# Nanobody variants against a FeoA-like protein

The target is the ferrous iron transporter FeoA-like domain-containing protein from Eubacteriales.

Target sequence: MTLQNGEIGKYYQVTGLEMEGNLLQRLQALGLTVGTKIKVQNRKKDGAVIFKVRGTRLAVGKRIARQIEIEEAVEGGHENE

Starting nanobody, numbered sequentially along the chain: EVQLVESGGGLVQPGRSLTLSCAASGFTKSDYFMGWYRQAPGKQRELVAAIVDGYTEYADSVKGRFTISRDNAKNSIYLQMNSLRPEDTALYYCALARDVKSFLNPSYMDYWGQGTQVTVSS

Computed backbone of the complex, before any changes:
């Protein structure tokens, strides 16, 4: 599934980033890398997705959200306060 | 090529209101995000308000007093500033990011206006 379909309040793990070039490098510098856990905080139907990654809140448009592959994160592991 | 032009700043007394405007030009692509930032003397530039597809976010210090809005037809955003305080004195910047926006980190905005001064004093 992709970030565009992420549900508000749920945690996901990034499994793929389909974009290339400067956008990919920018997202990775912001902490969005394969294996990273994220939390969807808000979204509009067919609109931008607001999510938390490594303590930073990011927004991406729907086109970019479709290029961020995710899977539902299983509870456990490292839950940081 | 992309230009952001702020307007509406000025000198006002505490408790008064101002409306800031920012018009974007030279930008024809979708998937962009705009917001207002400010920088007071001796302080770092900070987020004031951001708007993304109807989602809005405000700094705690301005919540309830400031309102951001967007006119997609004019590629413009506005900041209605009510109940102004001396602490709101700053250079206010319009900013635009393509593709991704970091709400708390202004270093990832792609384009900045030159700023409009707001001064609140007795």
């Amino acid at each position: 599934m992709t970030l565009q379909n992420g549900e508000i309040g749920k945690y996901y793990q990034v499994t793929g980033l389909e974009m290339e070039g400067n956008l990919l490098q920018r997202l990775q510098a912001l902490g969005l890398t394969v294996g990273t856990k994220i939390k969807v905080q808000n979204r509009k139907k067919d609109g931008a997705v607001i999510f938390k990654v490594r303590g930073t809140r990011l927004a991406v448009g729907k086109r970019i959200a479709r290029q961020i592959e995710i899977e539902e994160a299983v509870e456990g592991g490292h839950e940081n306060e | 090529e992309v230009q952001l032009v702020e307007s509406g700043g000025g000198l006002v007394q505490p408790g008064r209101s101002l409306t800031l405007s920012c018009a974007a030009s030279g930008f024809t692509k979708s998937d962009y995000f705009m917001g207002w930032y400010r920088q007071a003397p001796g302080k770092q530039r900070e987020l004031v308000a951001a708007i993304v597809d109807g989602y809005t976010e405000y700094a705690d210090s301005v919540k309830g007093r400031f309102t951001i809005s967007r006119d997609n037809a004019k590629n413009s955003i506005y900041l209605q500033m009510n109940s102004l305080r001396p602490e709101d004195t700053a250079l206010y910047y319009c900013a635009l990011a393509r593709d991704v926006k970091s709400f708390l980190n202004p270093s990832y905005m792609d384009y900045w206006g030159q700023g409009t001064q707001v001064t609140v004093s007795s």

Every structure and binding outcome here is computed, not measured.

1. The Y55P/D110N variant is predicted to fall far short of the starting nanobody, our first reference. In the reference, Tyr55 of the binder's CDR2 loop rests against target Asn42 and Ile50, while Asp110 of its CDR3 loop forms a salt bridge with target Arg26. The variant has no reliable pose. Proline removes an aromatic ring and asparagine removes a charge, so either mutation could be responsible.

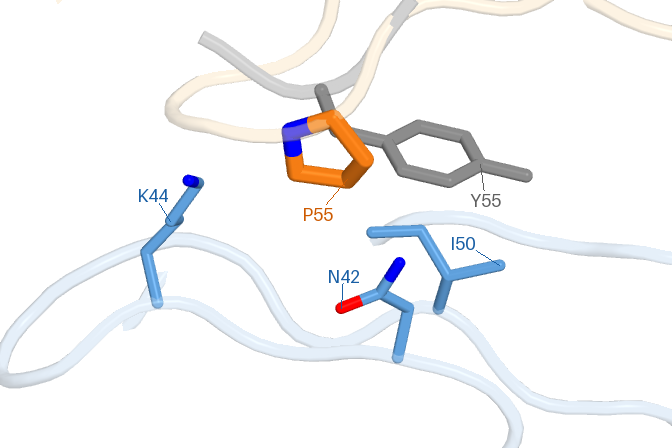
Y55P laid onto the reference pose near target Asn42, Lys44 and Ile50, with the old side chain gray, the new one orange and target residues blue. The close-ups each come from a single predicted structure, whose polar contacts are dashed; the text goes by what most predictions agree on, which may be fewer bonds.

2. The predicted outcome of Y55R is a large loss of binding. No dependable pose emerges, but this single mutation shows that binder position 55 matters. A flexible, positively charged arginine is probably a poor substitute for a ring lying against target Asn42 and Ile50.

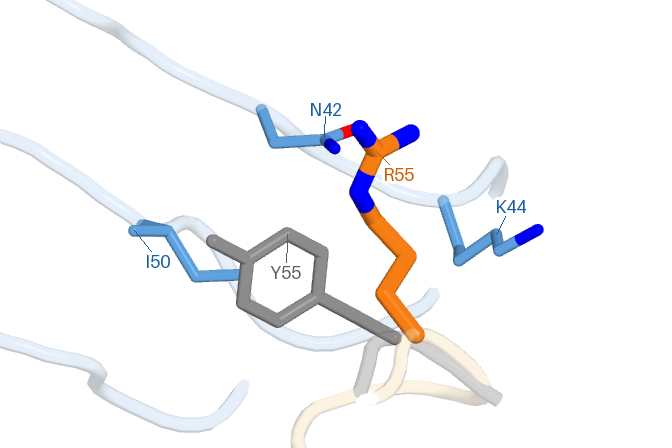
Y55R laid onto the reference pose, with target Asn42, Lys44 and Ile50.

3. L104S makes predicted binding stronger. Leu104 in CDR3 has no consistent contact with the target, and serine only grazes target Thr56 and Arg57. These contacts explain little, although a small polar residue may suit the edge of the interface better than an unused hydrophobic one. This design becomes the reference.

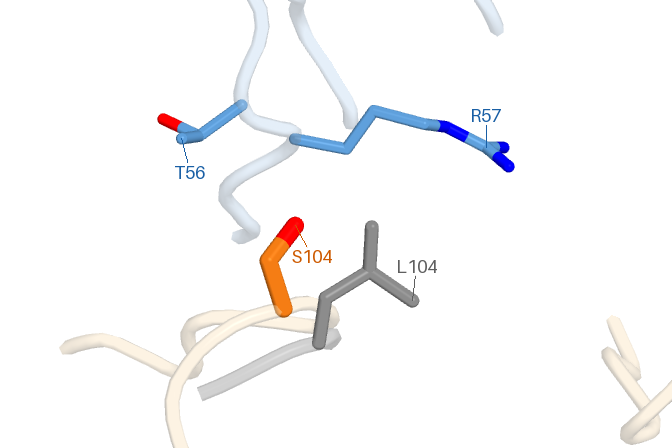
L104S beside target Thr56 and Arg57.

4. Against the target, V100I/Y108L makes for a much worse predicted binder. In CDR3, Val100 nestles among target Arg26, Leu27, Leu30 and Val60, whereas isoleucine meets Leu23 and Leu27. Binder Tyr108 lies against target Arg26 and Leu30; leucine keeps the Leu30 contact and hydrogen-bonds to Arg26 through its backbone. Binder Tyr55 also loses target Asn42. The fit against the target helix seems disturbed, but the two mutations' effects cannot be separated.

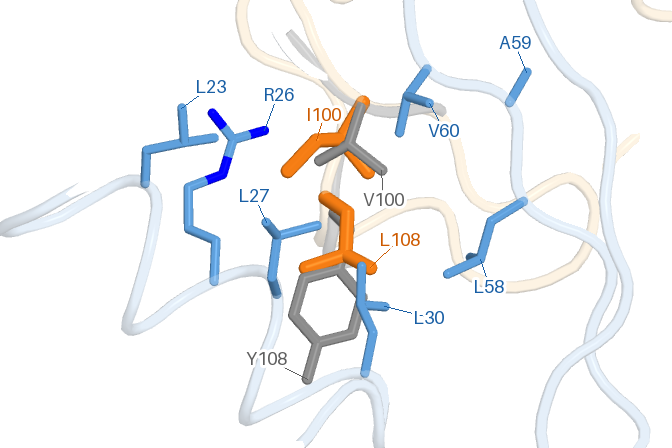
V100I/Y108L with target residues including Leu23, Arg26, Leu27, Leu30 and Val60.

5. The D110W variant's modelled binding underperforms the reference by a wide margin. Binder Asp110 pairs its negative charge with target Arg26, and with tryptophan there the complex cannot be placed with confidence. The lost charge, the added bulk or both may be the cause.

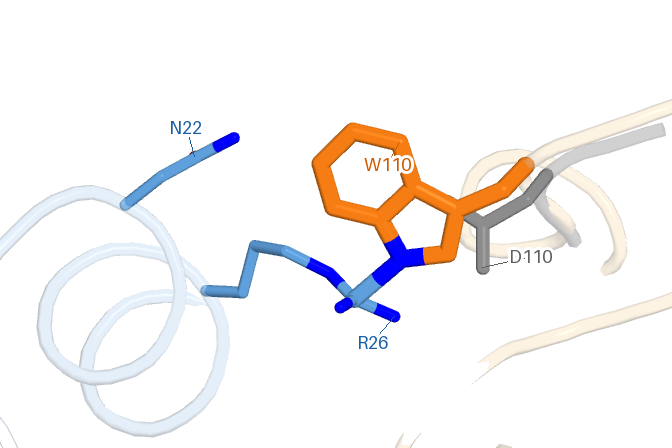
D110W near target Asn22 and Arg26.

6. The outcome of K101F is a large gain in predicted binding. Either residue at this CDR3 position makes the same backbone-to-backbone hydrogen bond with target Ala59, and binder Phe103 loses its contact with that alanine, so the contacts do not explain the gain. Removing a positive charge may help near a target surface rich in arginine and lysine. K101F joins L104S in the reference.

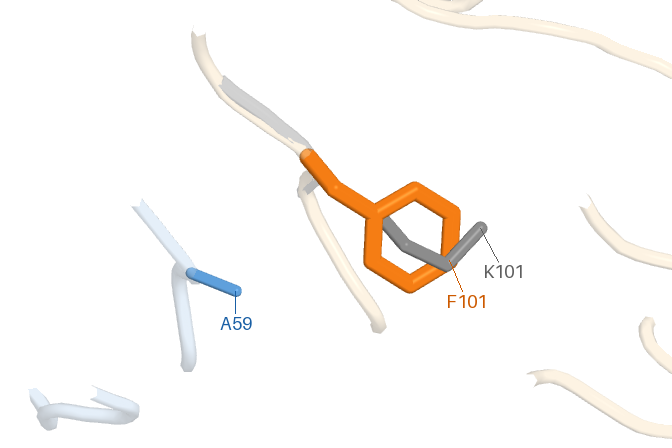
K101F next to target Ala59.

7. Y55H leaves predicted binding about the same. Like tyrosine, histidine sits against target Asn42 and Ile50, and it adds a hydrogen bond to Asn42. Set beside the arginine result, this suggests that a flat aromatic ring is the useful feature here. The reference keeps Tyr55.

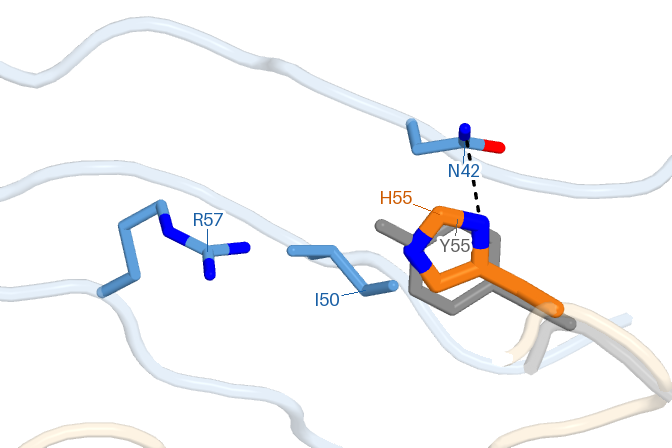
Y55H with target Asn42, Ile50 and Arg57.

8. D99W/F103Y makes for a better binder in the predictions. In CDR3, Asp99 touches only target Leu23, while the larger tryptophan also reaches Arg63 and Ile64. Binder Tyr103 preserves phenylalanine's contacts with target Ile50, Arg57 and Leu58, including the backbone hydrogen bond with Arg57. Binder Tyr55 gains contacts with target Arg43 and Lys44 and a hydrogen bond to the Arg43 backbone. Tryptophan's broad surface is a plausible contributor, but neither mutation is tested alone. Both enter the reference.

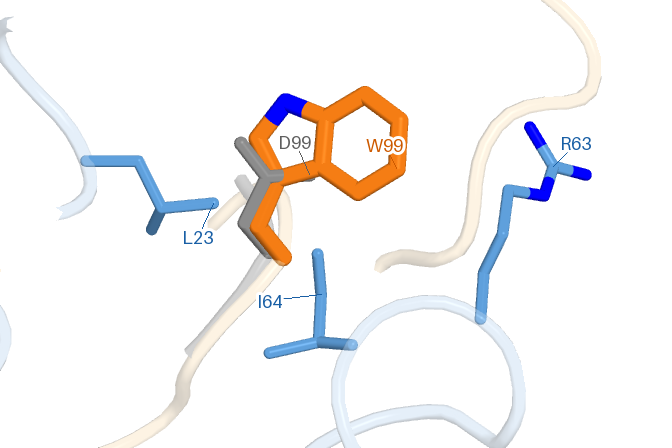
D99W with target Leu23, Arg63 and Ile64.

9. In computed binding, the F101V/Y108L variant trails far behind the reference. Binder Val101 keeps the backbone bond with target Ala59 and also leans against it, while binder Leu108 still meets target Arg26 and Leu30. The losses lie elsewhere: binder Tyr55 leaves target Arg43, binder Tyr103 leaves target Ile50, and binder Trp99 trades target Ile64 for Asn22. Replacing two rings with smaller side chains may change how the loops settle.

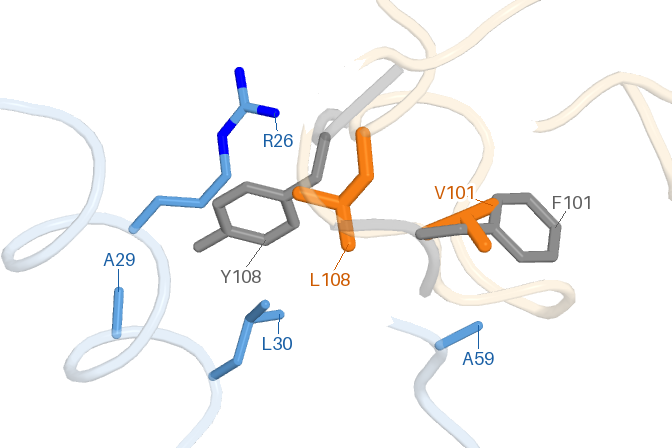
F101V/Y108L with target Arg26, Ala29, Leu30 and Ala59.

10. The expected outcome of S102N/Y103R is a steep loss of binding. Binder Ser102 only brushes the target, and asparagine makes firmer contact with target Leu58. Binder Arg103, however, merely skims target Arg57, giving up tyrosine's packing and backbone bond. CDR2 contacts shift too, with Val52 leaving target Ile50 and Ala59. Repulsion between the two arginines is a reasonable guess, though S102N may contribute.

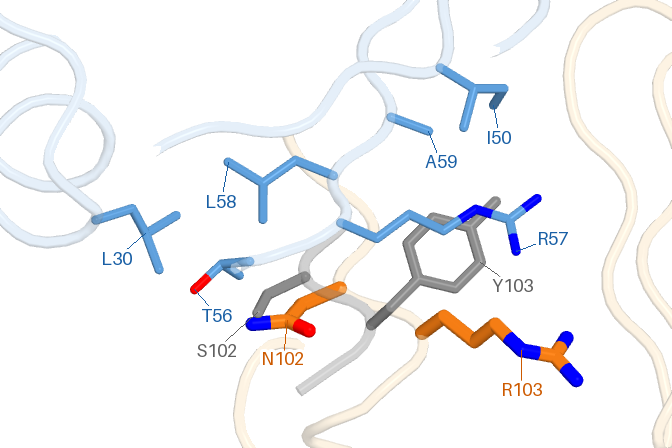
S102N/Y103R with target residues including Ile50, Arg57 and Leu58.

11. D110L makes modelled binding much weaker. Leucine still touches target Arg26, and the backbone of binder Val100 gains a hydrogen bond to that arginine, but the salt bridge is gone. Together with D110W, this suggests that hydrophobic contact cannot replace the negative charge.

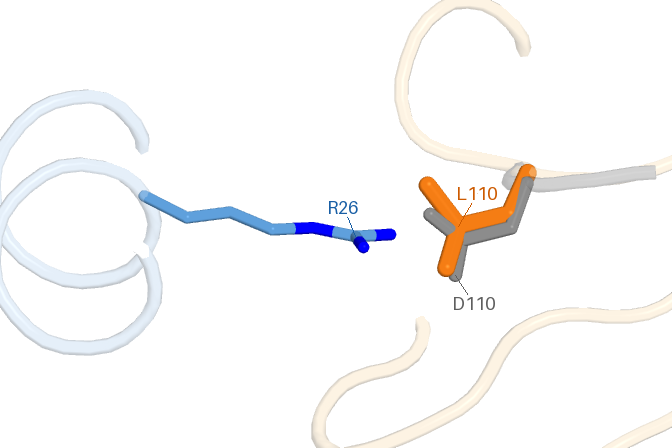
D110L beside target Arg26.

12. Y103F/D110N makes for a far poorer predicted binder. Binder Phe103 retains tyrosine's contacts, but binder Asn110 scarcely reaches target Arg26, and binder Tyr55 loses its hold on target Arg43 and Lys44. Since phenylalanine serves at 103 in earlier references, suspicion falls mainly on asparagine, which has roughly aspartate's shape without its charge. The paired mutations leave that unproven.

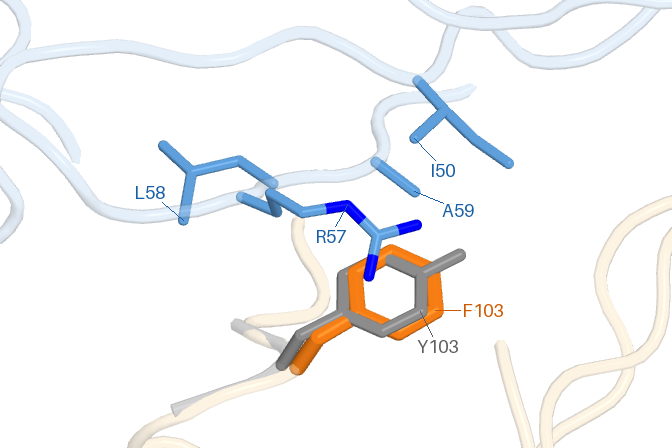
Y103F with target Ile50, Arg57, Leu58 and Ala59.

13. The E57Q variant's predicted binding greatly underperforms the reference. Binder Glu57 in CDR2 forms a salt bridge with target Arg57, which glutamine reduces to a hydrogen bond. Binder Phe33, Val52 and Asp53 also lose their respective contacts with target Ala48, Ile50 and Lys44. Because glutamine is nearly the same size as glutamate, the charge is probably what anchors this region.

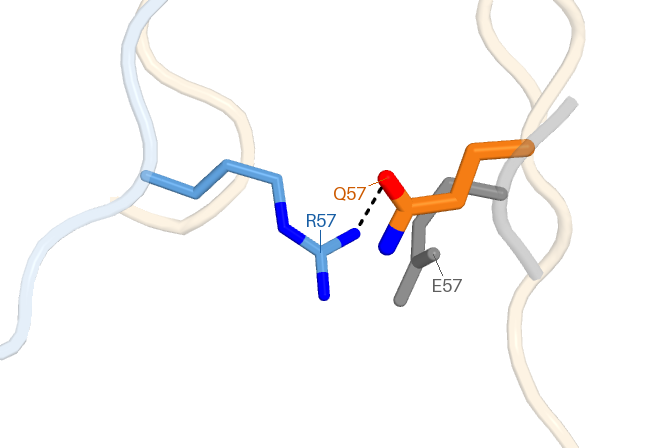
E57Q beside target Arg57.

14. The computed outcome of V52R is a large drop in binding. Val52 in CDR2 fits against target Ile50 and Ala59, and the variant yields no trustworthy pose. This small hydrophobic patch probably has little room for a long, charged side chain.

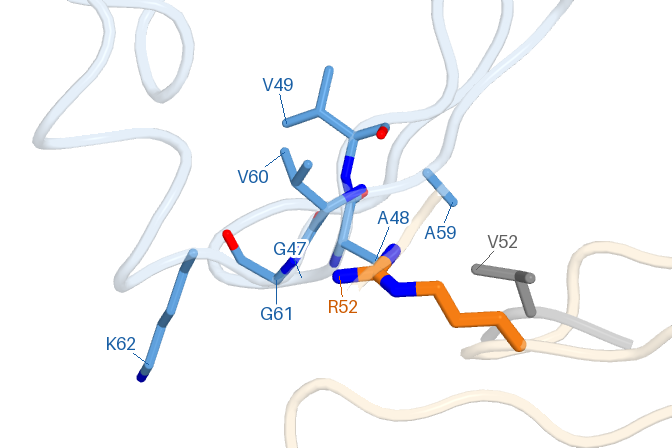
V52R laid onto the reference pose, with target residues including Ala48, Ala59 and Val60.

15. D53R/Y55R makes expected binding far weaker. In the reference, binder Asp53 hydrogen-bonds to the backbone of target Ala48 and, through its own backbone, to target Lys44. Binder Tyr55 covers target Asn42, Arg43, Lys44 and Ile50. The variant's pose is uncertain, though two added positive charges seem ill suited to this basic loop. Y55R is already damaging alone, so the effect of D53R is unknown.

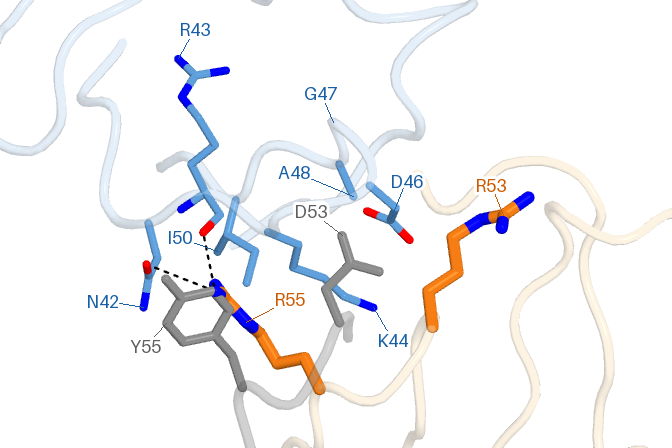
D53R/Y55R with target residues including Asn42, Arg43, Lys44 and Ala48.

16. F101W makes for a worse binder in the predictions. The backbone bond with target Ala59 persists, while binder Trp99 loses target Ile64 and binder Val100 gains target Leu58. The larger ring may nudge its CDR3 neighbours, but its own contacts do not reveal why phenylalanine is preferred.

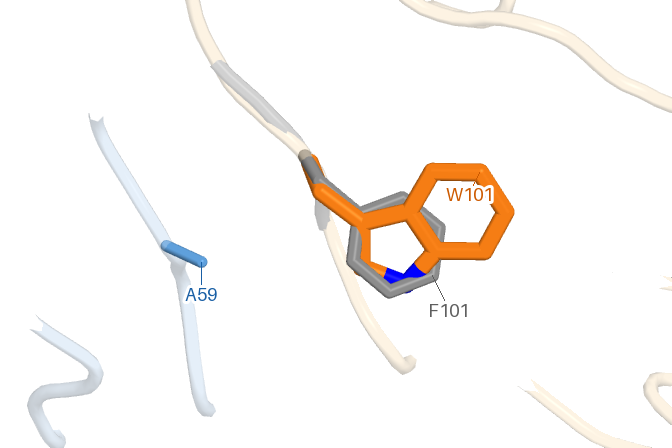
F101W next to target Ala59.

17. The Y108L variant's modelled binding underperforms the reference. Leucine keeps target Leu30 but loses Arg26, and binder Val100 loses contact with both. The tyrosine ring may therefore help seat Val100 against the helix. The loss is smaller than with F101V/Y108L on the same reference, suggesting that F101V carries a cost of its own in that pair.

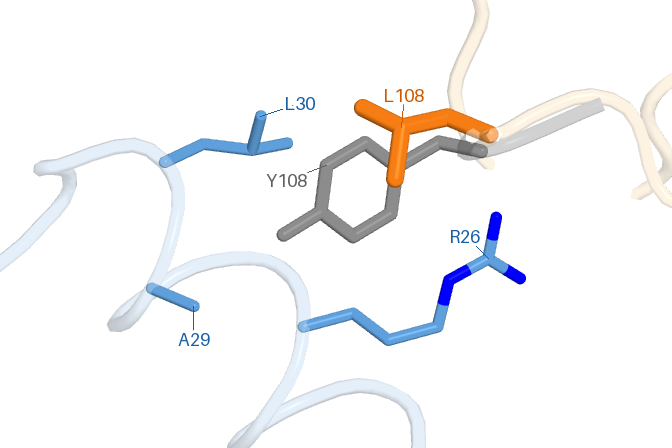
Y108L with target Arg26, Ala29 and Leu30.

The best of the series is design 8, which carries D99W/K101F/F103Y/L104S. It has a confidently modelled interface and is predicted to bind far better than the starting nanobody.

Final sequence: EVQLVESGGGLVQPGRSLTLSCAASGFTKSDYFMGWYRQAPGKQRELVAAIVDGYTEYADSVKGRFTISRDNAKNSIYLQMNSLRPEDTALYYCALARWVFSYSNPSYMDYWGQGTQVTVSS

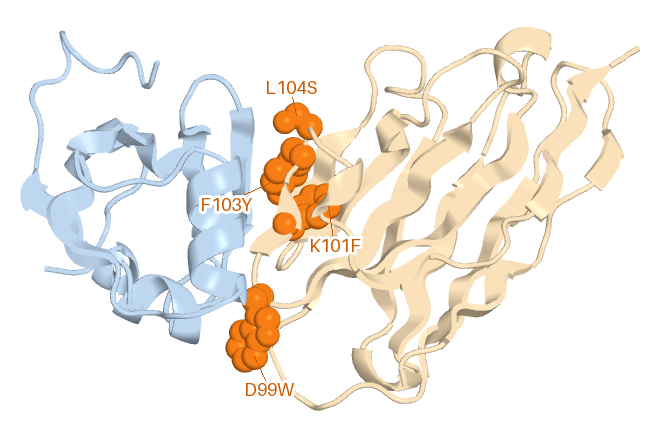
The whole final complex, with the target pale blue, the binder pale orange and the side chains that differ from the start as orange spheres.

The predictions favor a binder that answers the target's arginines with negative charges: Glu57 for target Arg57 and Asp110 for target Arg26. Every design that neutralizes either one fares much worse. In CDR2 they also favor a compact hydrophobic residue, valine, at 52 against target Ile50 and Ala59, and a ring, tyrosine or histidine, at 55 against target Asn42 and Ile50.

In CDR3, the favored arrangement places Val100 and Tyr108 on the target helix bearing Arg26 and Leu30, while the backbones of binder residues 101 and 103 pair with the target strand at Ala59 and Arg57. Phenylalanine is the best residue tried at 101, and serine is preferred to leucine at 104. Binder Trp99 and Tyr103 are favored as a pair, both offering broad aromatic surfaces.

The changes to avoid, by these predictions, are removing either salt bridge, replacing the ring at 108 with leucine, enlarging 101 to tryptophan, and bringing positive charge to this already basic surface. Every design that adds an arginine to the interface is predicted to bind much more weakly.